# Weighing substitutions in a minibinder against a Sulfolobus HTH protein

The target is an HTH (helix-turn-helix) bat-type domain-containing protein from an unclassified Sulfolobus, and the sequence here may be one domain of it.

Target sequence: MKSKNDLRDQEYYLYRLELSHDDCWSYHINGEYIDSLIGFYSYGEHLEAFRIAKVERNNIIDGSFMSKSFREKFGIKTVTIRKLNKNLYLLHMIVPYEYSSIVKLYRSGINDFSQLVINNHEIFYFISNDIVVKNLITVLTADDNLRVLDIRRTSLTVDNLFSLMPLRLVPVLLFTRRERDIVLKALNGGYFEIPRKISLDELCKEIGISKTEVTMLIRNSIKKLLNSMFHTVF

Starting minibinder, 80 residues: MTRKESELSKRVRKLWREARKLLLEKFGKTFAEIFDELVPDGTGVAEFAVIMSTDKDKELLKKLEEKFKEKLKKIKEELK

Computed backbone of the complex, before any changes:
Amino acid sequence: MKSKNDLRDQEYYLYRLELSHDDCWSYHINGEYIDSLIGFYSYGEHLEAFRIAKVERNNIIDGSFMSKSFREKFGIKTVTIRKLNKNLYLLHMIVPYEYSSIVKLYRSGINDFSQLVINNHEIFYFISNDIVVKNLITVLTADDNLRVLDIRRTSLTVDNLFSLMPLRLVPVLLFTRRERDIVLKALNGGYFEIPRKISLDELCKEIGISKTEVTMLIRNSIKKLLNSMFHTVF
Amino acid sequence: MTRKESELSKRVRKLWREARKLLLEKFGKTFAEIFDELVPDGTGVAEFAVIMSTDKDKELLKKLEEKFKEKLKKIKEELK
């Protein structure tokens, strides 16, 4: 009997796609730059996007989005820049379709994704299947200005799905590089497991800093996450 | 800074674009069907995407060049 006609036969995964986009503004920012796409929509021949960006030094913004020649070179029609704190900016950008990898995902049928720009690379997380992704890769590999640096998939578990949600949220951008590195080492080592797979002493030896400093950095990182989740919702 | 691209990589991508265009425009195939027809058995989607974007494996790129030339010849014969 050939009655298998429902969508249950298509296996879905969480995909991570990493791109380099040579003719995009993202490839040409000089210096440490990380942003998270908050949202976007298309209107006519334009893509409108909101981003929260973290920069190591403010002159990165001066040399990029505030520079008229930079904007003109990369087709940025307009950008409104609002400084949120010392190193954090809200960007409201309007670019034409031809300058965006986002539209290629959208036209391939991938409408719900998280996107980060990290040090000149674009990273996308999305739920899809192998058929749609094969279609997307066939589109991306024909573009002379796009390079697929990595694409991988993982199963749809609760833990994996929640990682998609945090990638769109400001809390990722609130971590210092040191906080991020320490939290990742703690997570990967099993510090938060019950029972722990790595002790605080072992973690401190691995990182090469004092017990007091590791404890403070982990505590501050947890505080940032809890404030973001509870004070803005509850 | 513009990334550098070898002449082999340029040739392979040109062949890929040509074969893809013919299958799309003359045979009405979907991009997924085009992938399945042109990309050798045993080459995964992730491996193909990365090799078409880098010069890391010149031996594989040469195999793709030969494969795409062969496929293009077959496609053009079917159009006669």

The site centres on a target helix bearing Lys134, Asn135, Ile137, Thr138, Val139, Thr141 and Ala142. It continues through a loop with Asp143 and Asp144 into a strand running from Leu146 to Ile151, with Ser20 and Asp22 nearby. The binder meets this surface with three helices and an N-terminal loop.

Each mutant is made from the best design so far and compared with it. All structures and changes in binding are computed, and none is measured.

## 1. p.Arg20Val

Binder Arg20, in helix 1, lies against target Thr138 and Ala142 and hydrogen-bonds to the Thr138 backbone. The change to valine is predicted to be strongly stabilizing for binding, and it is carried forward.

Val20 keeps only the packing against Thr138. Binder Trp16 gains packing on target Thr141, as does binder Arg17 on Asp144, while binder Arg13 loses its salt bridge to Asp144. A compact nonpolar side chain may let helix 1 settle more snugly, outweighing the lost polar contacts.

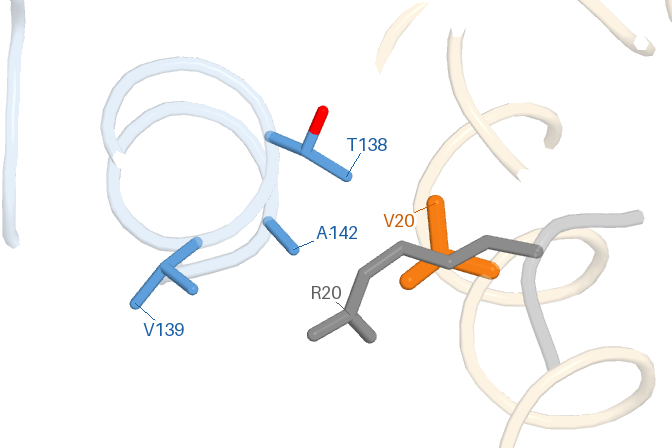
The p.Arg20Val site, with the old side chain in gray, the new one in orange and target Thr138, Val139 and Ala142 in blue. These views use one predicted model apiece and draw its polar contacts as dashes; the text goes by what most predictions agree on, which may be fewer bonds.

## 2. p.Ala49Gly

Consider glycine at binder Ala49, which rests on target Ile137 and Val148 from helix 3. Relative to the best design so far, predicted affinity is greatly lowered.

Gly49 only grazes Ile137, Thr141 and Val148, although binder Val45 gains contact with target Val133. Removing the methyl group probably leaves a gap in a hydrophobic patch, and glycine may also loosen the helix.

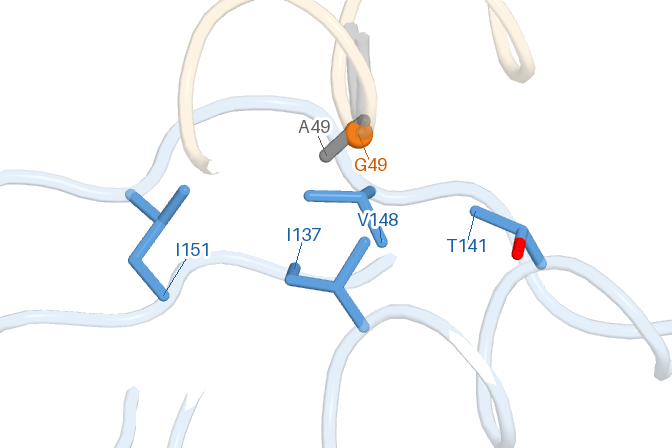
The p.Ala49Gly site beside target Ile137, Thr141, Val148 and Ile151.

## 3. p.Ser53Glu

Binder Ser53, in helix 3, contacts target Arg147 and Val148 and hydrogen-bonds to the Val148 backbone. The glutamate mutant shows a large loss of predicted affinity.

No reliable bound structure emerges, so its contacts are unknown. Glutamate might seem a natural partner for Arg147, but it is probably too long for this spot and cannot donate a hydrogen bond as serine can.

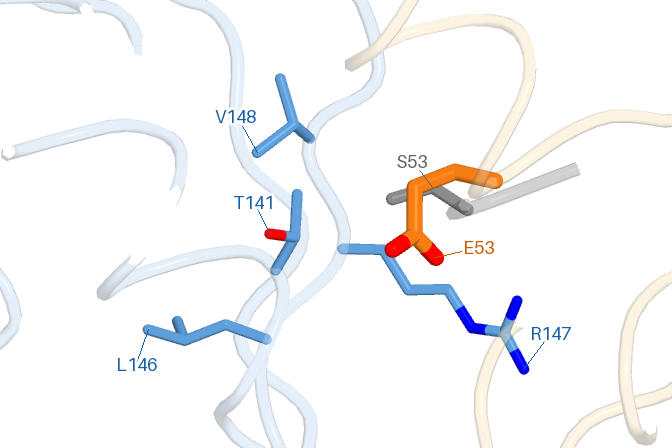
The p.Ser53Glu site with target Thr141, Leu146, Arg147 and Val148.

## 4. p.Ala46Ile

Isoleucine replaces binder Ala46, a helix 3 residue that touches target Ile151. The computed verdict is a loss.

Ile46 reaches target Tyr15 as well as Ile151, and binder Val20 and Val45 gain contacts too. However, binder Phe31 loses its backbone hydrogen bond to target Thr138, and binder Ala49 and Met52 lose their packing on Val148 and Thr141, respectively. The added bulk seems to gain peripheral contacts at the expense of central ones.

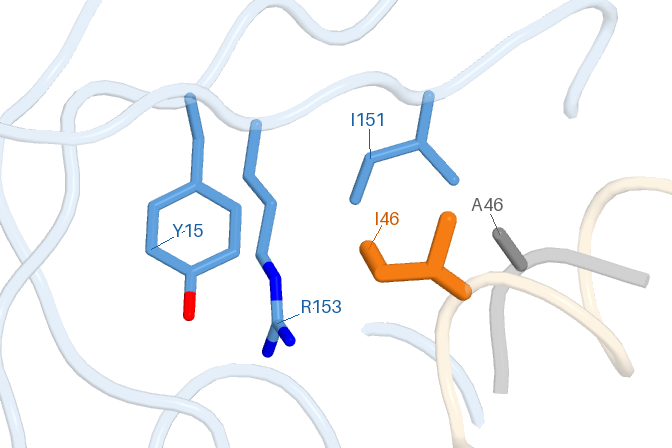
The p.Ala46Ile site with target Tyr15, Ile151 and Arg153.

## 5. p.Ser53His

This mutant puts histidine at binder Ser53, the residue hydrogen-bonded to the backbone of target Val148. The change is predicted to be strongly destabilizing for binding.

The complex cannot be modelled with confidence. Histidine can donate a hydrogen bond, yet it fares poorly just as glutamate does, which suggests that serine's small size matters next to the strand.

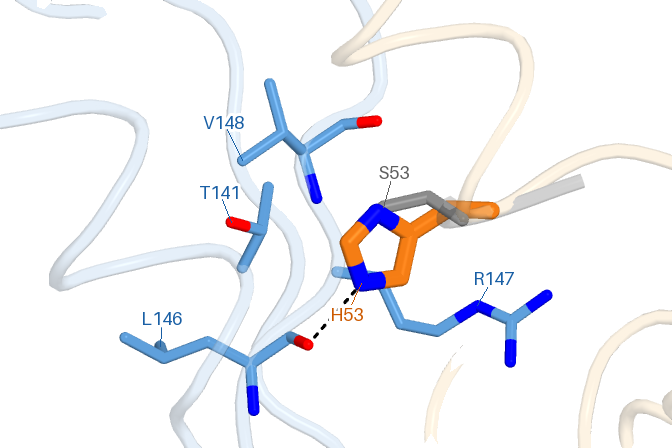
A close-up of p.Ser53His near target Thr141, Leu146, Arg147 and Val148.

## 6. p.Arg17Asn

Consider asparagine at binder Arg17, which leans from helix 1 onto target Ala142 and Asp144 and forms a salt bridge with the latter. Modelled affinity falls far below that of the best design so far.

Asn17 still touches Ala142 and hydrogen-bonds to Asp144. Binder Arg13 takes up a salt bridge with Asp144, and binder Trp16 gains packing on Ala142. These apparently cannot replace the charge and reach of arginine at position 17.

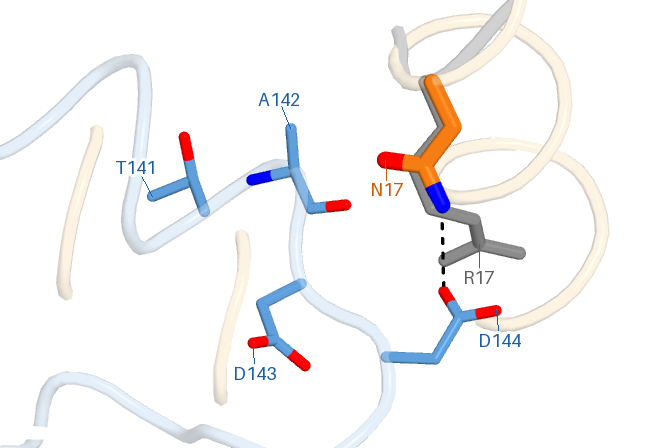
The p.Arg17Asn site with target Thr141, Ala142, Asp143 and Asp144.

## 7. p.Phe48Ile

Binder Phe48, in helix 3, only brushes target Ile137 and Thr141. Exchanging it for isoleucine gives a large predicted loss of affinity.

The mutant has no dependable placement on the target, and such light contacts do not explain the result. The ring may support the binder's own helix packing in a way that a branched side chain cannot.

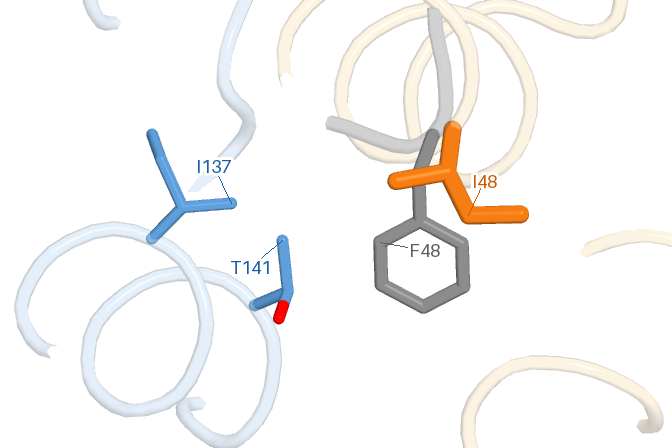
The p.Phe48Ile site opposite target Ile137 and Thr141.

## 8. p.Phe48Trp

Tryptophan puts a larger aromatic ring at binder Phe48, on the fringe of target Ile137 and Thr141. The computed verdict is a large loss.

Trp48 skims only Ile137. Binder Val45 gains contact with target Val133, but the backbone hydrogen bond from binder Phe31 to Thr138 disappears. Aromatic character alone seems insufficient, and the larger ring may displace neighbouring helix 2.

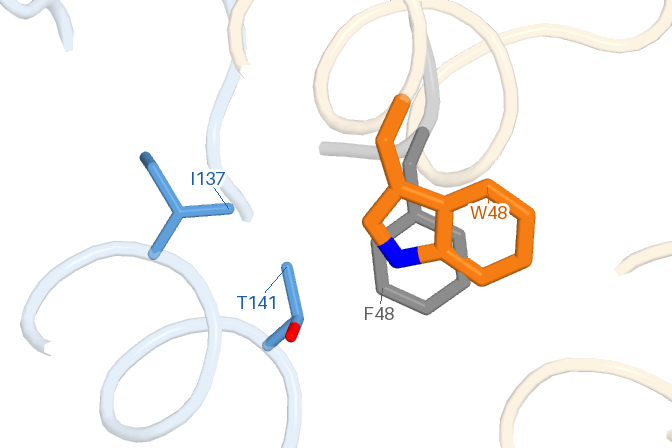
A close-up of p.Phe48Trp with target Ile137 and Thr141.

## 9. p.Glu5Tyr

Binder Glu5, in the N-terminal loop, forms a salt bridge with target Arg147. The change to tyrosine is predicted to destabilize binding.

Tyr5 lies against Arg147 and hydrogen-bonds to the backbone of target Leu146. Binder Arg13 leaves the like charge of Arg147 for bonds with target Thr141 and Asp144, and binder Trp16 gains contact with Ala142. That these gains fall short suggests that charge pairing with Arg147 is valuable.

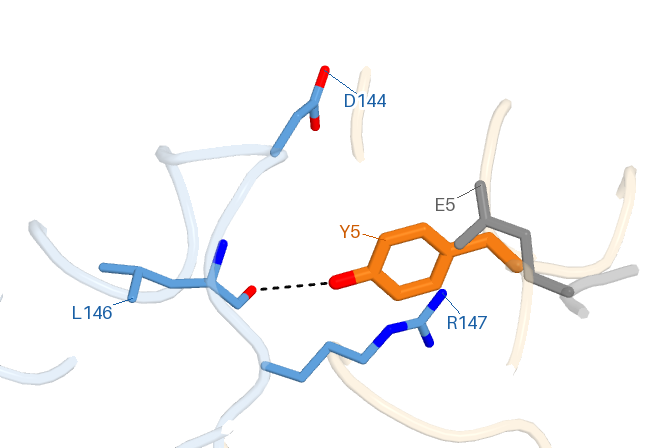
The p.Glu5Tyr site with target Asp144, Leu146 and Arg147.

## 10. p.Ile34His

Consider histidine at binder Ile34, a helix 2 residue in faint contact with target Thr138. Compared with the best design so far, expected affinity is sharply lowered.

No trustworthy complex is obtained, and the old contact offers little explanation. Isoleucine may help hold the binder's helices together, a role poorly suited to a polar ring.

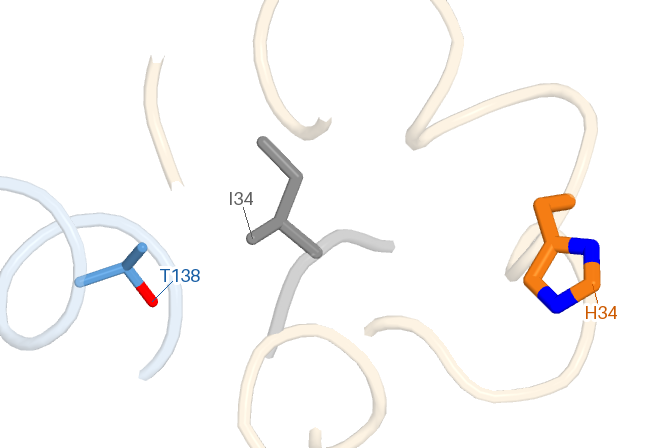
The p.Ile34His mutant laid onto the earlier design's pose, beside target Thr138.

## 11. p.Phe48Ser

Serine removes the ring of binder Phe48, which makes only glancing contact with target Ile137 and Thr141. The mutant shows a steep loss of predicted affinity.

Its binding geometry is uncertain. With branched, larger and small polar replacements all faring badly, the particular shape of phenylalanine probably matters, perhaps for the binder's fold.

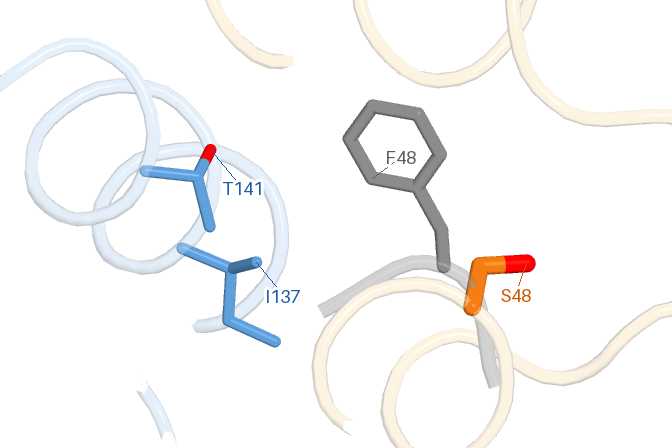
The p.Phe48Ser site near target Ile137 and Thr141.

## 12. p.Val20Ser

Serine replaces binder Val20, which sits against target Thr138. The computed verdict is a large loss.

The new contacts cannot be assigned reliably. Since valine outperforms both arginine and serine, shortness alone is unlikely to be its advantage. The position seems to need a compact hydrophobic surface against the target helix.

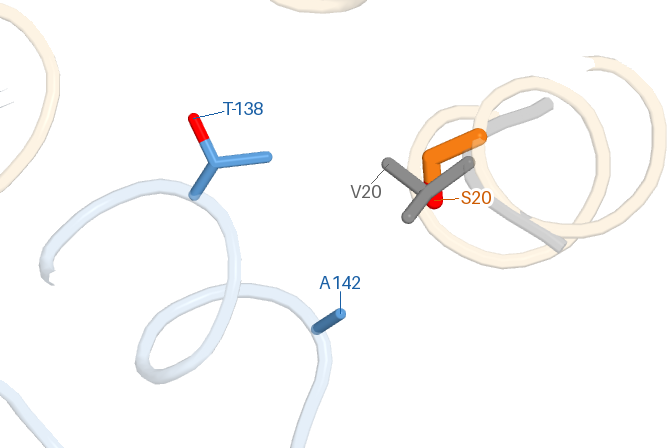
The p.Val20Ser site with target Thr138 and Ala142.

## 13. p.Arg17Tyr

This mutant places tyrosine at binder Arg17, which touches target Ala142 and pairs with the charge of Asp144. The change is predicted to be highly destabilizing for binding.

Modelling yields no convincing complex. Tyrosine has more bulk than asparagine but likewise lacks a positive charge, so both results point toward the salt bridge as the important feature.

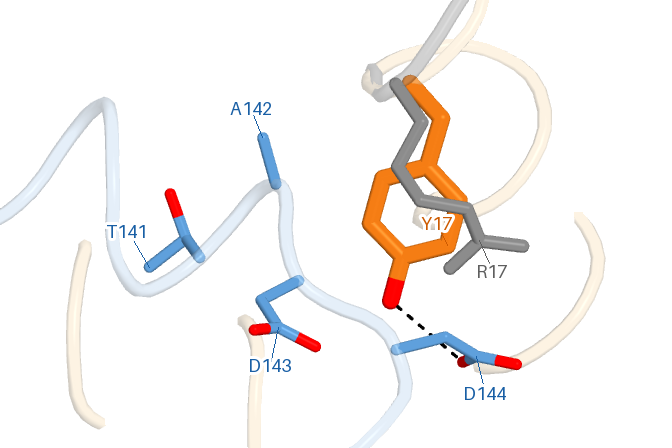
A close-up of p.Arg17Tyr with target Thr141, Ala142, Asp143 and Asp144.

## 14. p.Phe31Ile

Consider isoleucine at binder Phe31, in helix 2. The phenylalanine covers target Asn135, Thr138 and Val139, and its backbone hydrogen-bonds to Thr138. Predicted affinity is lowered relative to the best design so far.

Ile31 touches the same residues but loses the hydrogen bond. Binder Val20 also comes off Thr138, while binder Arg13 gains a hydrogen bond to the backbone of target Leu146. The fit around Thr138 is probably disturbed.

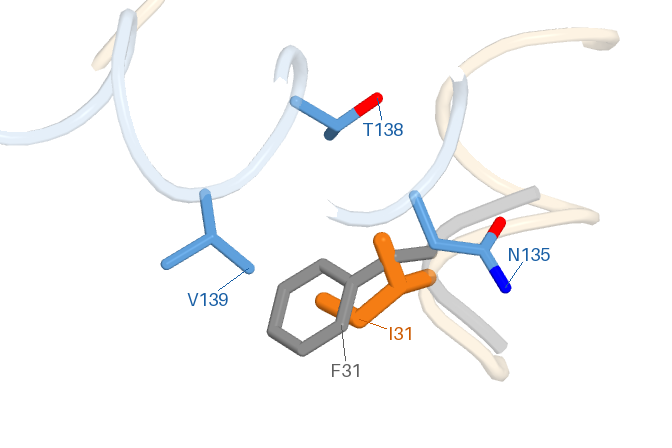
The p.Phe31Ile site with target Asn135, Thr138 and Val139.

## 15. p.Arg13Trp

Binder Arg13, in helix 1, sits near the like charge of target Arg147. The tryptophan mutant gives a large loss in predicted affinity.

There is no credible bound model, and the old contact does not explain the loss, since removing a repulsion should help. The ring may be too bulky, or arginine may be useful because it can reach target Asp144, as it does in several other models.

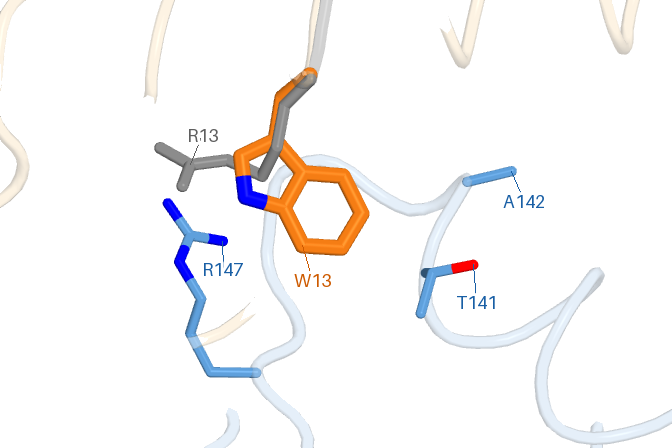
The p.Arg13Trp mutant laid onto the earlier design's pose, with target Thr141, Ala142 and Arg147.

## 16. p.Phe31Pro

Proline replaces binder Phe31, which contacts target Asn135, Thr138 and Val139 and bonds to Thr138 through its backbone. The computed verdict is a gain, and the substitution is carried forward.

Pro31 keeps all these contacts, including the hydrogen bond. Binder Val20 gains packing on target Ala142, while binder Met52 and Ser53 lose theirs on Thr141 and Val148, respectively. Proline is often well tolerated near the start of a helix, and its rigid ring may hold the backbone in a suitable position for Thr138.

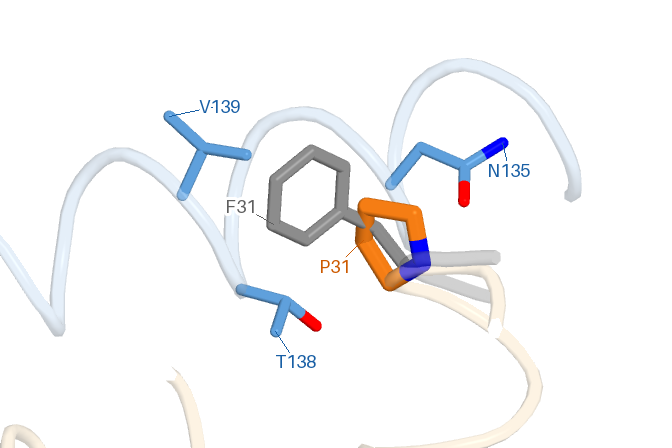
A close-up of p.Phe31Pro with target Asn135, Thr138 and Val139.

## 17. p.Pro31Leu

Binder Pro31 now nestles against target Asn135, Thr138 and Val139, with its backbone bonded to Thr138. The change to leucine is predicted to be destabilizing for binding.

Leu31 keeps the packing and binder Met52 regains target Thr141, but the hydrogen bond is lost. This echoes isoleucine and suggests that backbone placement matters more here than hydrophobic bulk.

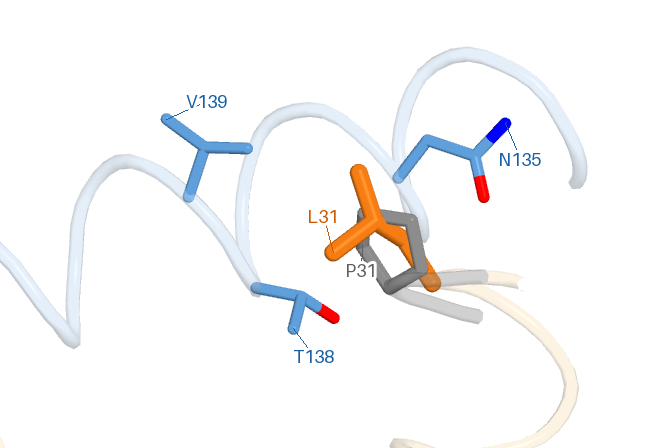
The p.Pro31Leu site beside target Asn135, Thr138 and Val139.

## 18. p.Ala49Phe

Consider phenylalanine at binder Ala49, whose methyl group meets target Ile137 and Val148. Against the best design so far, predicted affinity is greatly lowered.

The binder cannot be placed with any certainty. The ring probably overfills the space between the target's helix and strand, whereas glycine underfills it.

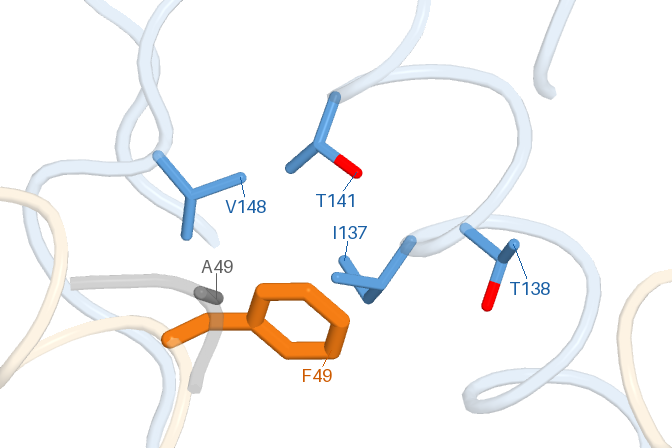
The p.Ala49Phe site with target Ile137, Thr138, Thr141 and Val148.

## What this target wants from a binder

The best design overall is p.Arg20Val+p.Phe31Pro. Its predicted binding is far better than that of the start, and its interface is modelled with confidence.

Final sequence: MTRKESELSKRVRKLWREAVKLLLEKFGKTPAEIFDELVPDGTGVAEFAVIMSTDKDKELLKKLEEKFKEKLKKIKEELK

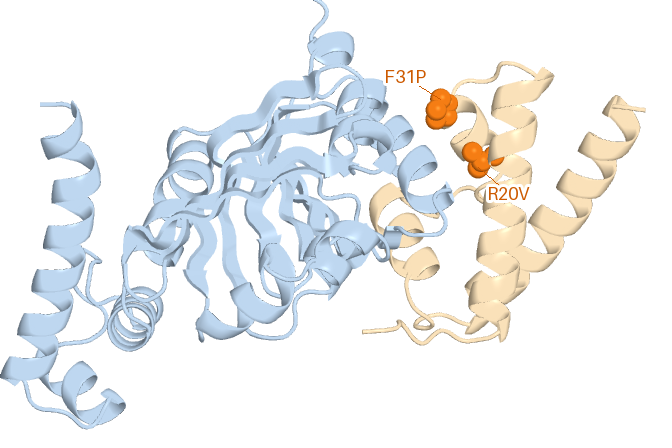
The whole final complex, with the target in pale blue, the binder in pale orange and the side chains changed by p.Arg20Val+p.Phe31Pro as orange spheres.

Along the target helix, the predictions favor a close nonpolar fit. Binder position 20 does best with compact valine against Thr138 and Ala142, position 31 with proline that preserves the backbone hydrogen bond to Thr138, and position 49 with alanine against Ile137 and Val148. Binder Trp16, Phe35 and Val45 also cover this helix, though no mutant tests them.

At the target's loop and strand, the predictions favor matched polar groups: binder Arg17 for Asp144, binder Glu5 for Arg147, and the small binder Ser53 for the Val148 backbone. Untested salt bridges also join binder Arg3 to target Asp22 and binder Asp36 to target Lys134.

The predictions disfavor added bulk at binder positions 46, 49 and 53, glycine at 49, serine at 20 and loss of charge at 5 or 17. They also favor keeping binder Arg13, Ile34 and Phe48, whose replacements are costly despite their modest direct contact with the target.